Designing a minibinder for an Actinomadura anti-sigma factor antagonist

The target is an anti-sigma factor antagonist from Actinomadura, possibly a single domain of the full protein.

Target sequence: MRPTPSVLRVYRADDCDIVSFPAEVDLLNDQKIRTQLLWLLNTNPRAVILDLSGTRFCAACGVDAIFRACIRAKALGIRVGLLSPNGGPVSRIIQVTGLNRAIPTTTDRSEALSAVHTTT

The binder is a helical miniprotein of 76 residues.

Starting sequence: SEPVRSDRDLLRRMKRLLRRARRRADRKGIDRSRVDRIEKSFVALVRIIARRRGRRFDFQEVLDAFEAQLAHVLRQ

Computed backbone of the complex, before any changes:
């Protein structure tokens, strides 16, 4: 496997994969993000946290990629949580699209881990 | 299942915002492709919202989000 810079950074914490999204999500990295999310879900983790706390901009295609990943995760029995920035344009697109109503969404990392860690 | 008429009004207003955004990009020396990428992405967004929220979504909220994304790419 050739080491190329991943668009998503993934690290594990107690049966949970934490997926750090890049600072900007748009049509330039959209396909790579979709591919990496699919690959991650195919490893069948117990839970995934989609971490957008470091994301300053997320175009609608990125929201679509997240929606599609969540649909697949539910079909596979994988719990999904979303870590949103507190305010700003990314928080706004999450609200406008209804992503925060489709996935347990928090702005605090500890709360996100608690929400997916055991029973939720 | 509802008339396309409301979607048509949203698209018309998006086109107006796009024209303004392109003129502003020209004045600031910003590559127009940044605006074009927002346009392409946002068409997909309207489809997502329509499928998932039905006719409950607020066209003004969607238009405001589009304008904010245009403003973001022009802030350089």
């Amino acid at each position: 496997m050739r080491p190329t810079p991943s668009v998503l950074r993934v690290y594990r914490a107690d049966d949970c994969d934490i997926v750090s999204f890049p600072a900007e999500v748009d049509l330039l990295n959209d396909q790579k993000i979709r591919t990496q999310l699919l690959w991650l879900l195919n490893t069948n983790p117990r839970a995934v946290i989609l971490d957008l706390s470091g994301t300053r901009f997320c175009a609608a295609c990125g929201v679509d990629a997240i929606f599609r990943a969540c649909i697949r995760a539910k079909a596979l029995g994988i719990r999904v949580g979303l870590l949103s920035p507190n305010g700003g344009p990314v928080s706004r697109i999450i609200q406008v699209t209804g992503l925060n109503r489709a996935i347990p969404t928090t702005t605090d990392r500890s709360e996100a881990l608690s929400a997916v860690h055991t029973t939720t | 299942s509802e008339p396309v008429r409301s979607d048509r009004d949203l698209l018309r207003r998006m086109k107006r915002l796009l024209r303004r955004a392109r003129r502003r990009a020209d004045r600031k020396g910003i590559d127009r492709s940044r605006v074009d990428r927002i346009e392409k992405s946002f068409v997909a967004l309207v489809r997502i919202i329509a499928r998932r929220r039905g006719r409950r979504f607020d066209f003004q909220e969607v238009l405001d989000a589009f304008e904010a994304q245009l403003a973001h790419v022009l802030r350089q």

The target's site combines helical surface around A60, C61, D64, F67, V96 and T97 with loops carrying L27, L28, F57 and A59. The binder initially meets it through R37, S41, L45, I48 and I49 of helix 2, and V62, A65, Q69 and H72 of helix 3.

All structures and binding changes described here are computed rather than measured. Each step is compared with the parent sequence, the best design up to that point, and every swap is made in the binder.

1. Basically, I38L, R55E and F57Y together push predicted binding upward. None of the original residues has a steady target contact. Now the binder's loop residue E55 forms a salt bridge with target R101, while its L38 and Y57 graze target A59 and V96. Replacing a positive charge with a negative one near R101 plausibly helps, although the contributions cannot be separated. All three swaps are kept.

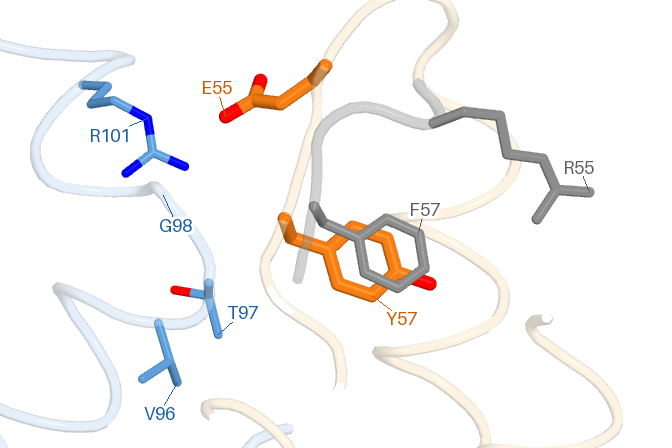
R55E and F57Y near target V96, T97, G98 and R101, with the old binder laid onto the new pose, old side chains gray, new ones orange and target residues blue. In every panel, a dashed line is a polar contact in that particular model; the text goes by what most predictions agree on, which may be fewer bonds.

2. Introduced into the parent sequence, S41L, F42V and H72W produce a large loss in predicted binding. No reliable pose emerges. In the parent, the binder's small S41 sits against target A60 and C61 and hydrogen-bonds to the C61 backbone, H72 rests on target F57, and F42 has no steady contact. Leucine or tryptophan may crowd the interface. The swaps are discarded.

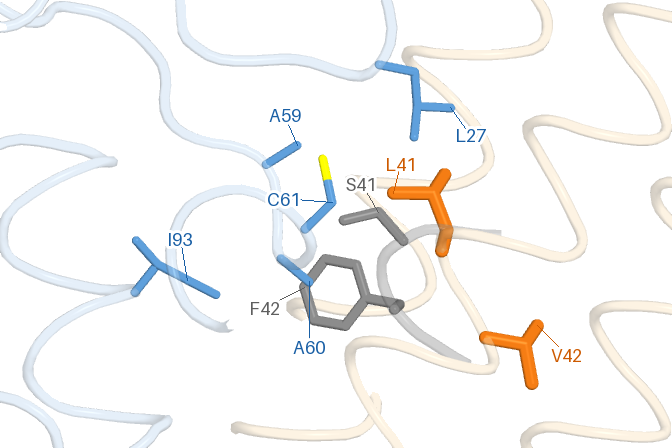
S41L and F42V beside target L27, A59, A60, C61 and I93.

3. The interaction made by the I49L variant is predicted to gain strength over the parent sequence. Neither residue at this helix 2 position holds a steady target contact in this comparison, so the contacts offer no explanation. Leucine's greater helix propensity may contribute. L49 is carried forward.

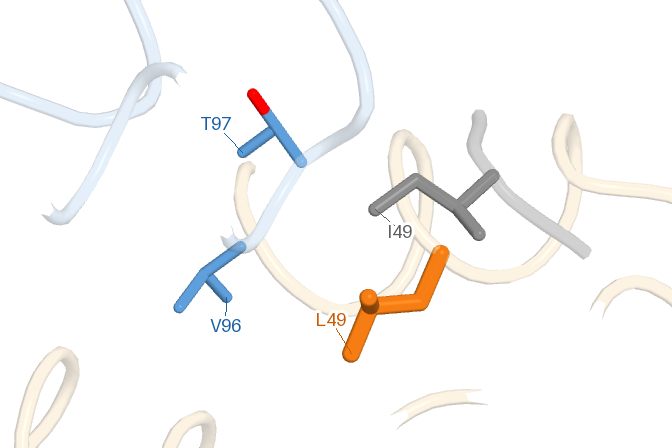
I49L with target V96 and T97.

4. Following R37V, R52F and E61W, the complex is predicted to be far less stable. It cannot be posed with confidence. In the parent, binder R37 lies against target L27, R52 is near the similarly charged target R101, and E61 brushes target V96. Any relief of repulsion appears outweighed when all three become hydrophobic, and the parent stands.

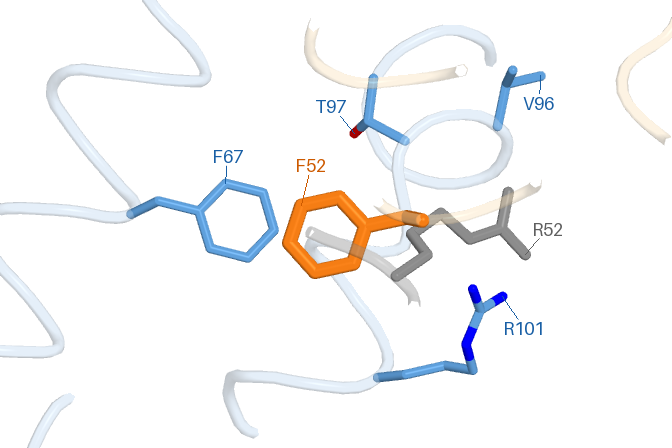
R52F near target F67, V96, T97 and R101.

5. Basically, L45F with Q69E moves predicted binding upward. Binder F45 meets target A60, as leucine did, and its ring may fill the space better. On helix 3, E69 retains glutamine's packing against target F57 and A59 and its hydrogen bond to the A60 backbone, but loses the one to C58. With no new partners, the source of the gain is unclear. Both swaps enter the parent sequence.

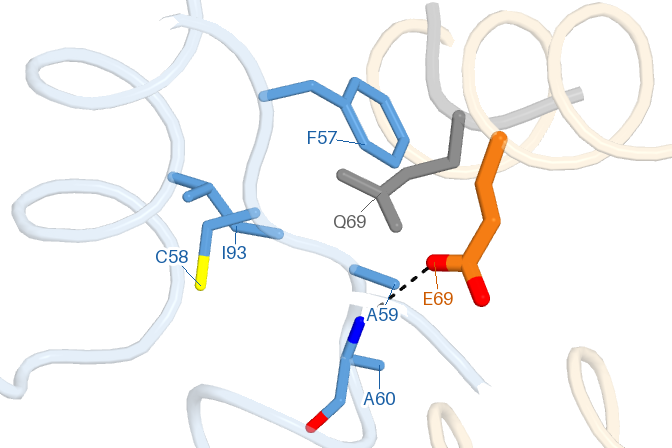
Q69E among target F57, C58, A59, A60 and I93.

6. Introduced into the parent sequence, E55K, E61S and E69D cause a large drop in predicted binding. The pose shifts. Binder K55 cannot maintain the salt bridge to target R101, and the shorter D69 loses target F57 while retaining A59 and the A60 hydrogen bond. S61 still contacts target V96. Both charge reversal and reduced reach could matter, and none of the swaps is kept.

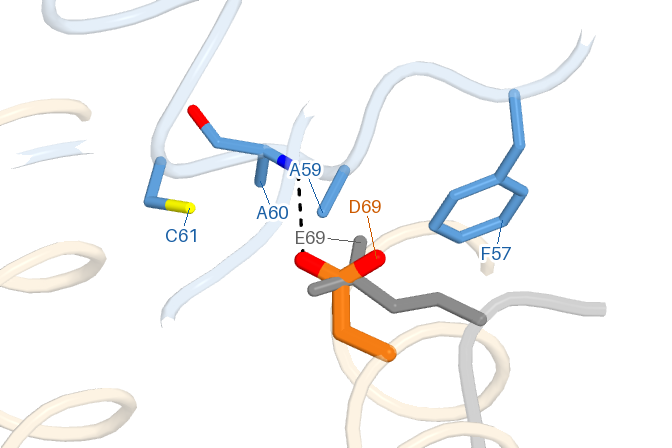
E69D with target F57, A59, A60 and C61.

7. The interaction made by the S41L, R51Y and R52S variant is predicted to be much weaker than the parent's. Binder Y51 exchanges a salt bridge with target D64 for hydrogen bonds to D64 and R68 and broader packing, reaching I71. S52 bonds to the target's T97 backbone instead of V96 and loses arginine's packing on T97. L41, like serine, only grazes target L27. Elsewhere, binder R37, E69 and H72 lose target L28, F57 and D26, respectively, suggesting that local gains come at the expense of the loop contacts. The variant is dropped.

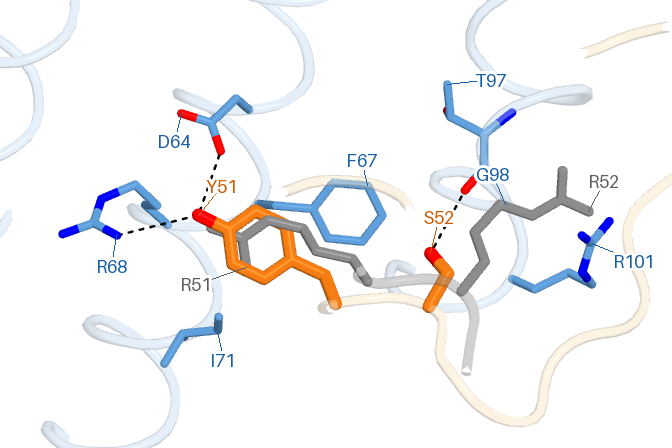
R51Y and R52S with target D64, F67, R68, I71, T97 and R101.

8. Following K40Y, I48S and H72W, the modelled complex is far less stable. Its pose is uncertain. In the parent, binder I48 nestles among target A60, V63, D64, F67 and T97, a largely nonpolar pocket that serine probably cannot fill. The swaps also alter K40, which lies on target L27, and H72, which engages target D26 and F57, so the cause is not isolated. The parent is retained.

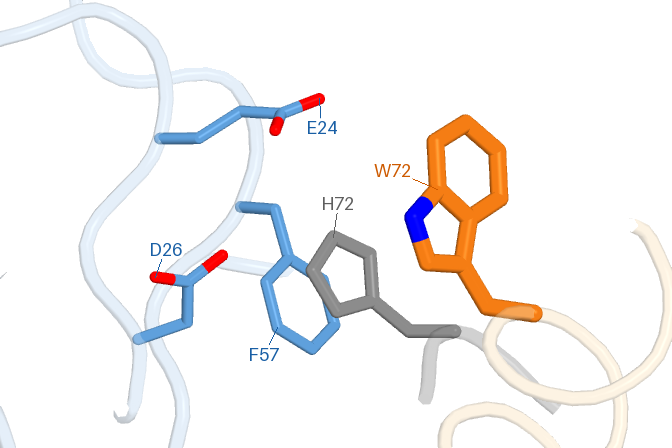
H72W laid onto the earlier design's pose, near target E24, D26 and F57.

9. Basically, Q76A leaves predicted binding about where it was. The binder's last residue gives up a hydrogen bond to target D26 and packing on L28, while neighbouring R75 gains a salt bridge with target E24. This exchange may compensate. Q76 stays.

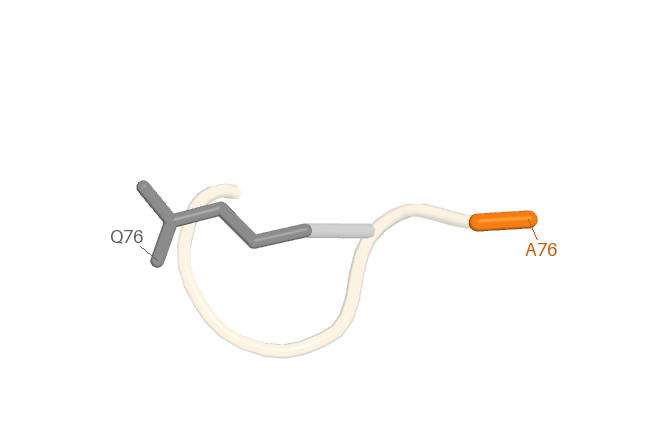
Q76A, with the old binder laid onto the new pose and no target residue close enough to be drawn.

10. Introduced into the parent sequence, F45I produces a large loss in predicted binding. Both binder residues contact target A60, so the partner alone does not explain the difference. Isoleucine is shorter and branches near the backbone, and may fill this space poorly. F45 remains.

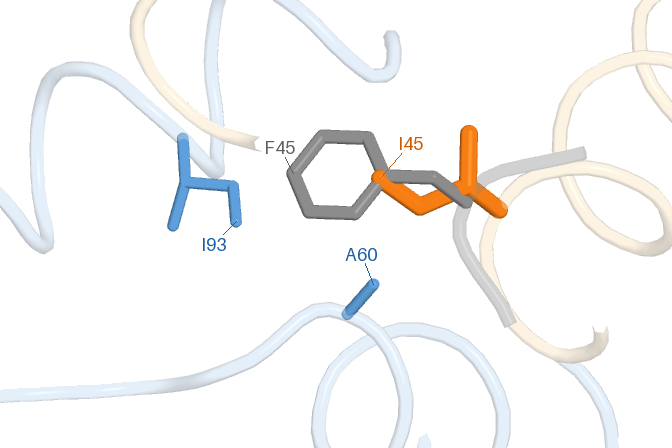
F45I beside target A60 and I93.

11. The interaction made by the S33A and A44I variant gains predicted strength over the parent sequence. Binder position 33 has no steady target contact in either form. I44 covers target A60 and C61, as alanine did, and probably buries more nonpolar surface, although S33A may also contribute. Binder E61 loses its contact with target V96. Both swaps are adopted.

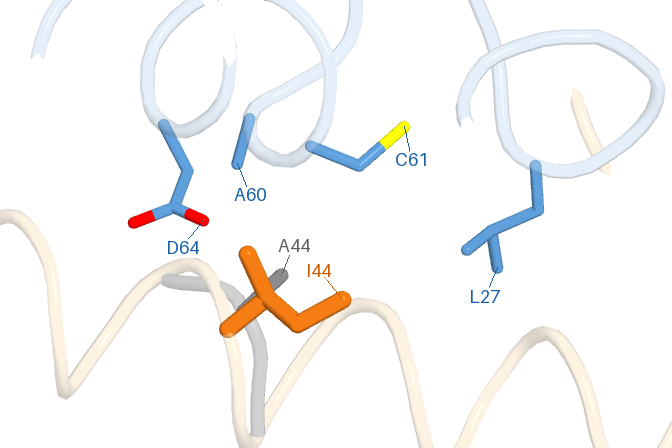
A44I with target L27, A60, C61 and D64.

12. Following H72R, the complex is predicted to be less stable. The binder's arginine keeps histidine's packing on target E24 and F57 and replaces a hydrogen bond to D26 with salt bridges to E24 and D26. These apparently favorable contacts do not account for the loss, and the parent keeps H72.

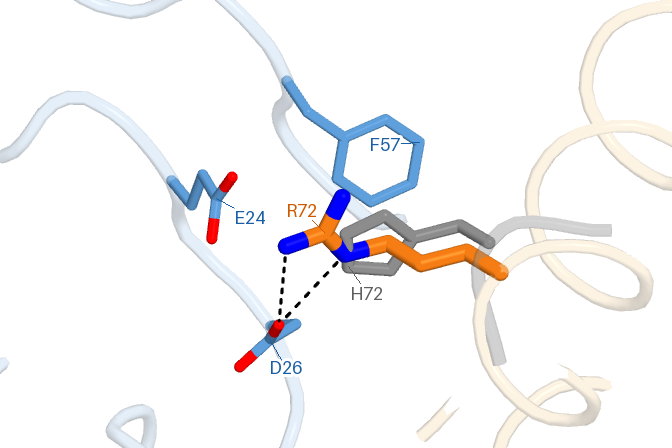
H72R facing target E24, D26 and F57.

13. Basically, A65I makes little difference to predicted binding. Alanine has no steady contact in the parent, whereas isoleucine reaches from helix 3 to target R92, I93 and V96. Binder E61 also regains target V96. The added packing suits this partly hydrophobic patch but brings no clear advantage here, so the swap is not taken up.

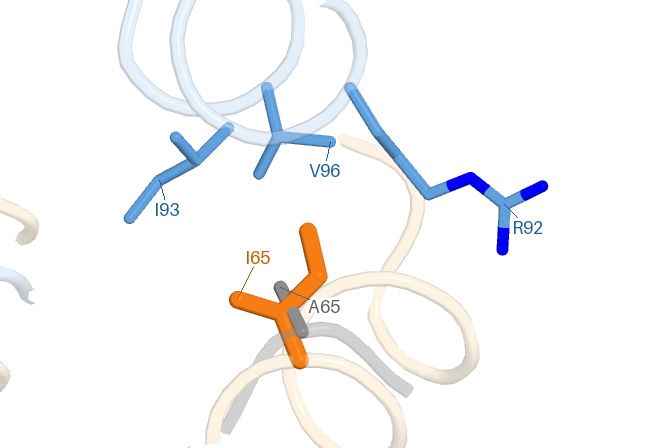
A65I against target R92, I93 and V96.

14. Introduced into the parent sequence, E69N lowers predicted binding. The binder's asparagine keeps target A59 and the A60 backbone hydrogen bond but loses target F57, as aspartate did in step 6. Binder H72 gains packing on target D26. The two shortened variants suggest that length matters at position 69, though asparagine also removes the charge. E69 is retained.

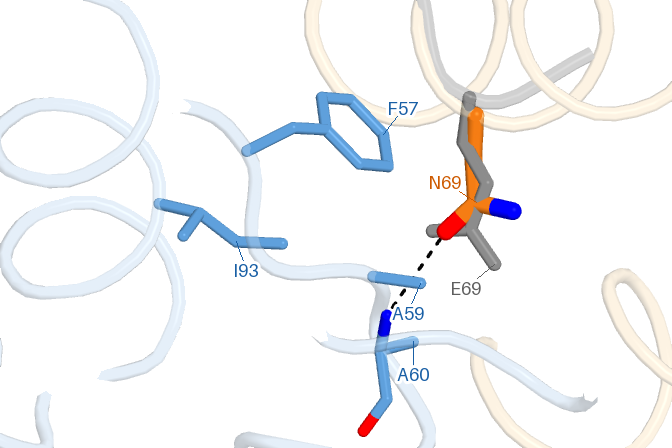
E69N with target F57, A59, A60 and I93.

15. The interaction made by the F45M, R52T and E55Q variant roughly keeps the predicted strength of the parent sequence. Binder M45 still contacts target A60, and E61 picks up target V96. T52 only grazes target T97 and loses the V96 backbone hydrogen bond, while Q55 loses the salt bridge to target R101. Removing the binder's R52 also removes a positive charge near R101, which may offset these losses. The parent is unchanged.

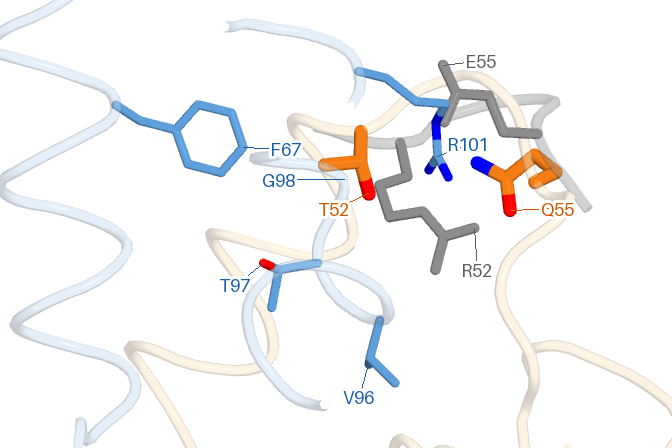
R52T and E55Q near target F67, V96, T97, G98 and R101.

16. Following S41H and H72E, the complex is expected to be far less stable. No dependable pose is found. Histidine adds bulk where binder S41 lightly touches target L27, and E72 would bring a negative charge toward target E24 and D26. Either could disrupt the fit, and both are discarded.

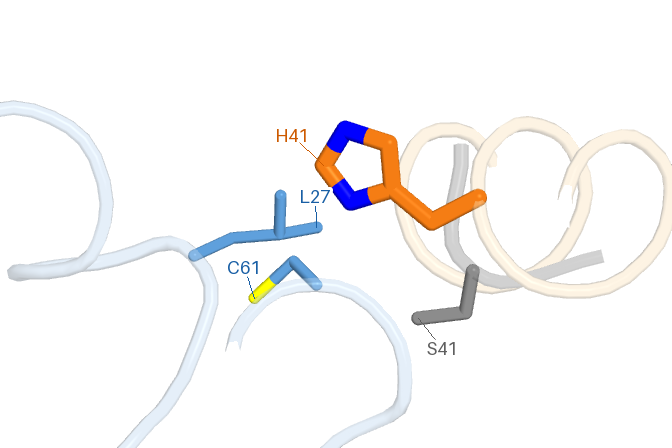
S41H laid onto the earlier design's pose, beside target L27 and C61.

17. Basically, V62A, A65I and H72R together push predicted binding upward. Binder A62 withdraws to a light contact with target V96, I65 packs against target R92, I93 and V96, and R72 forms salt bridges with target E24 and D26. The binder's I44 gains target D64, E61 gains V96, and R52 bonds to the Q95 backbone, while R51 loses its D64 salt bridge and E69 loses F57. Neither A65I nor H72R helps alone, so shrinking position 62 may let helix 3 settle and accommodate them, although V62A is not tested separately. All three are carried forward.

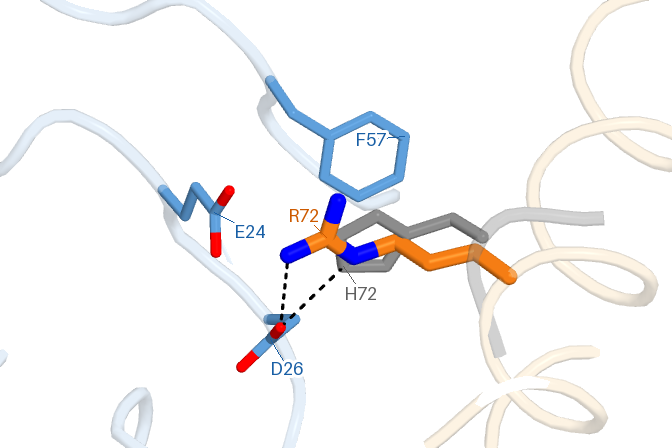
H72R with target E24, D26 and F57.

18. Introduced into the parent sequence, F45L and R56P produce a large loss in predicted binding. Binder L45 still meets target A60, and loop position 56 has no steady contact before or after. The binder's R37, I48 and R51 lose target L28, A60 and F67, respectively, while L49 gains V96 and E69 regains F57. Leucine may reseat helix 2, or proline may distort the loop. Neither is kept.

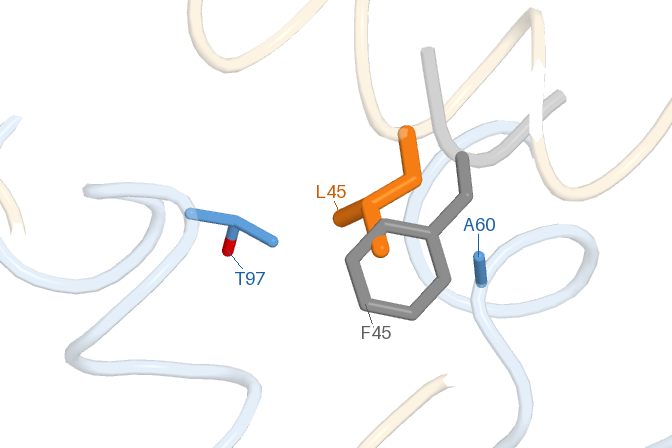
F45L beside target A60 and T97.

19. The interaction made by the P3L, F45L and E67R variant is predicted to be much weaker than the parent's. Binder positions 3 and 67 have no steady target contacts either way, and L45 stays on target A60. Again L49 gains target V96, E69 regains F57 and R51 loses F67. Binder R51 also nears the positive target R68, and R52 loses target Q95 and G98. The recurring rearrangement points toward F45L, the swap shared with step 18, without isolating it. The parent stands.

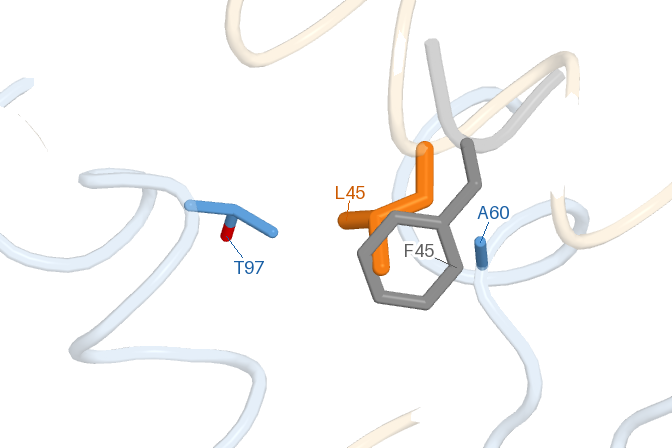
F45L with target A60 and T97.

The best design overall comes from step 17. It carries S33A, I38L, A44I, L45F, I49L, R55E, F57Y, V62A, A65I, Q69E and H72R, and is predicted to bind far better than the starting design, with a confidently modelled interface.

Final sequence: SEPVRSDRDLLRRMKRLLRRARRRADRKGIDRARVDRLEKSFVIFVRILARRRGERYDFQEALDIFEAELARVLRQ

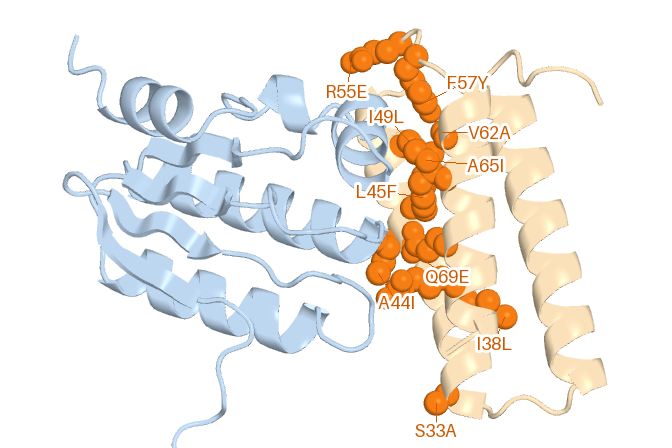
The final complex, with the target pale blue, the binder pale orange and side chains that differ from the start as orange spheres.

The predictions favor a hydrophobic centre on binder helix 2, with I44, F45 and I48 gathered around target A60, and leucine at 49. Position 45 appears to need an extended side chain: phenylalanine is favored, methionine is tolerated in one combination, and isoleucine or leucine fares poorly. On helix 3, they favor glutamate at 69 reaching the target's A60 backbone, and the combination of a small A62, a hydrophobic I65 against target I93 and V96, and a positive R72 facing target E24 and D26. At the edges, binder R37 and K40 cover target L27, while R47, E55 and E61 pair with target D64, R92 or R101: R47 with D64, E55 with R101 and E61 with R92.

The predictions discourage shortening position 69. They also discourage bulk at 41, serine at 48, lysine at 55, and tryptophan or glutamate at 72, although these appear only alongside other swaps. Extra contacts alone do not ensure better predicted binding, and a swap such as H72R is best judged together with the rest of its helix.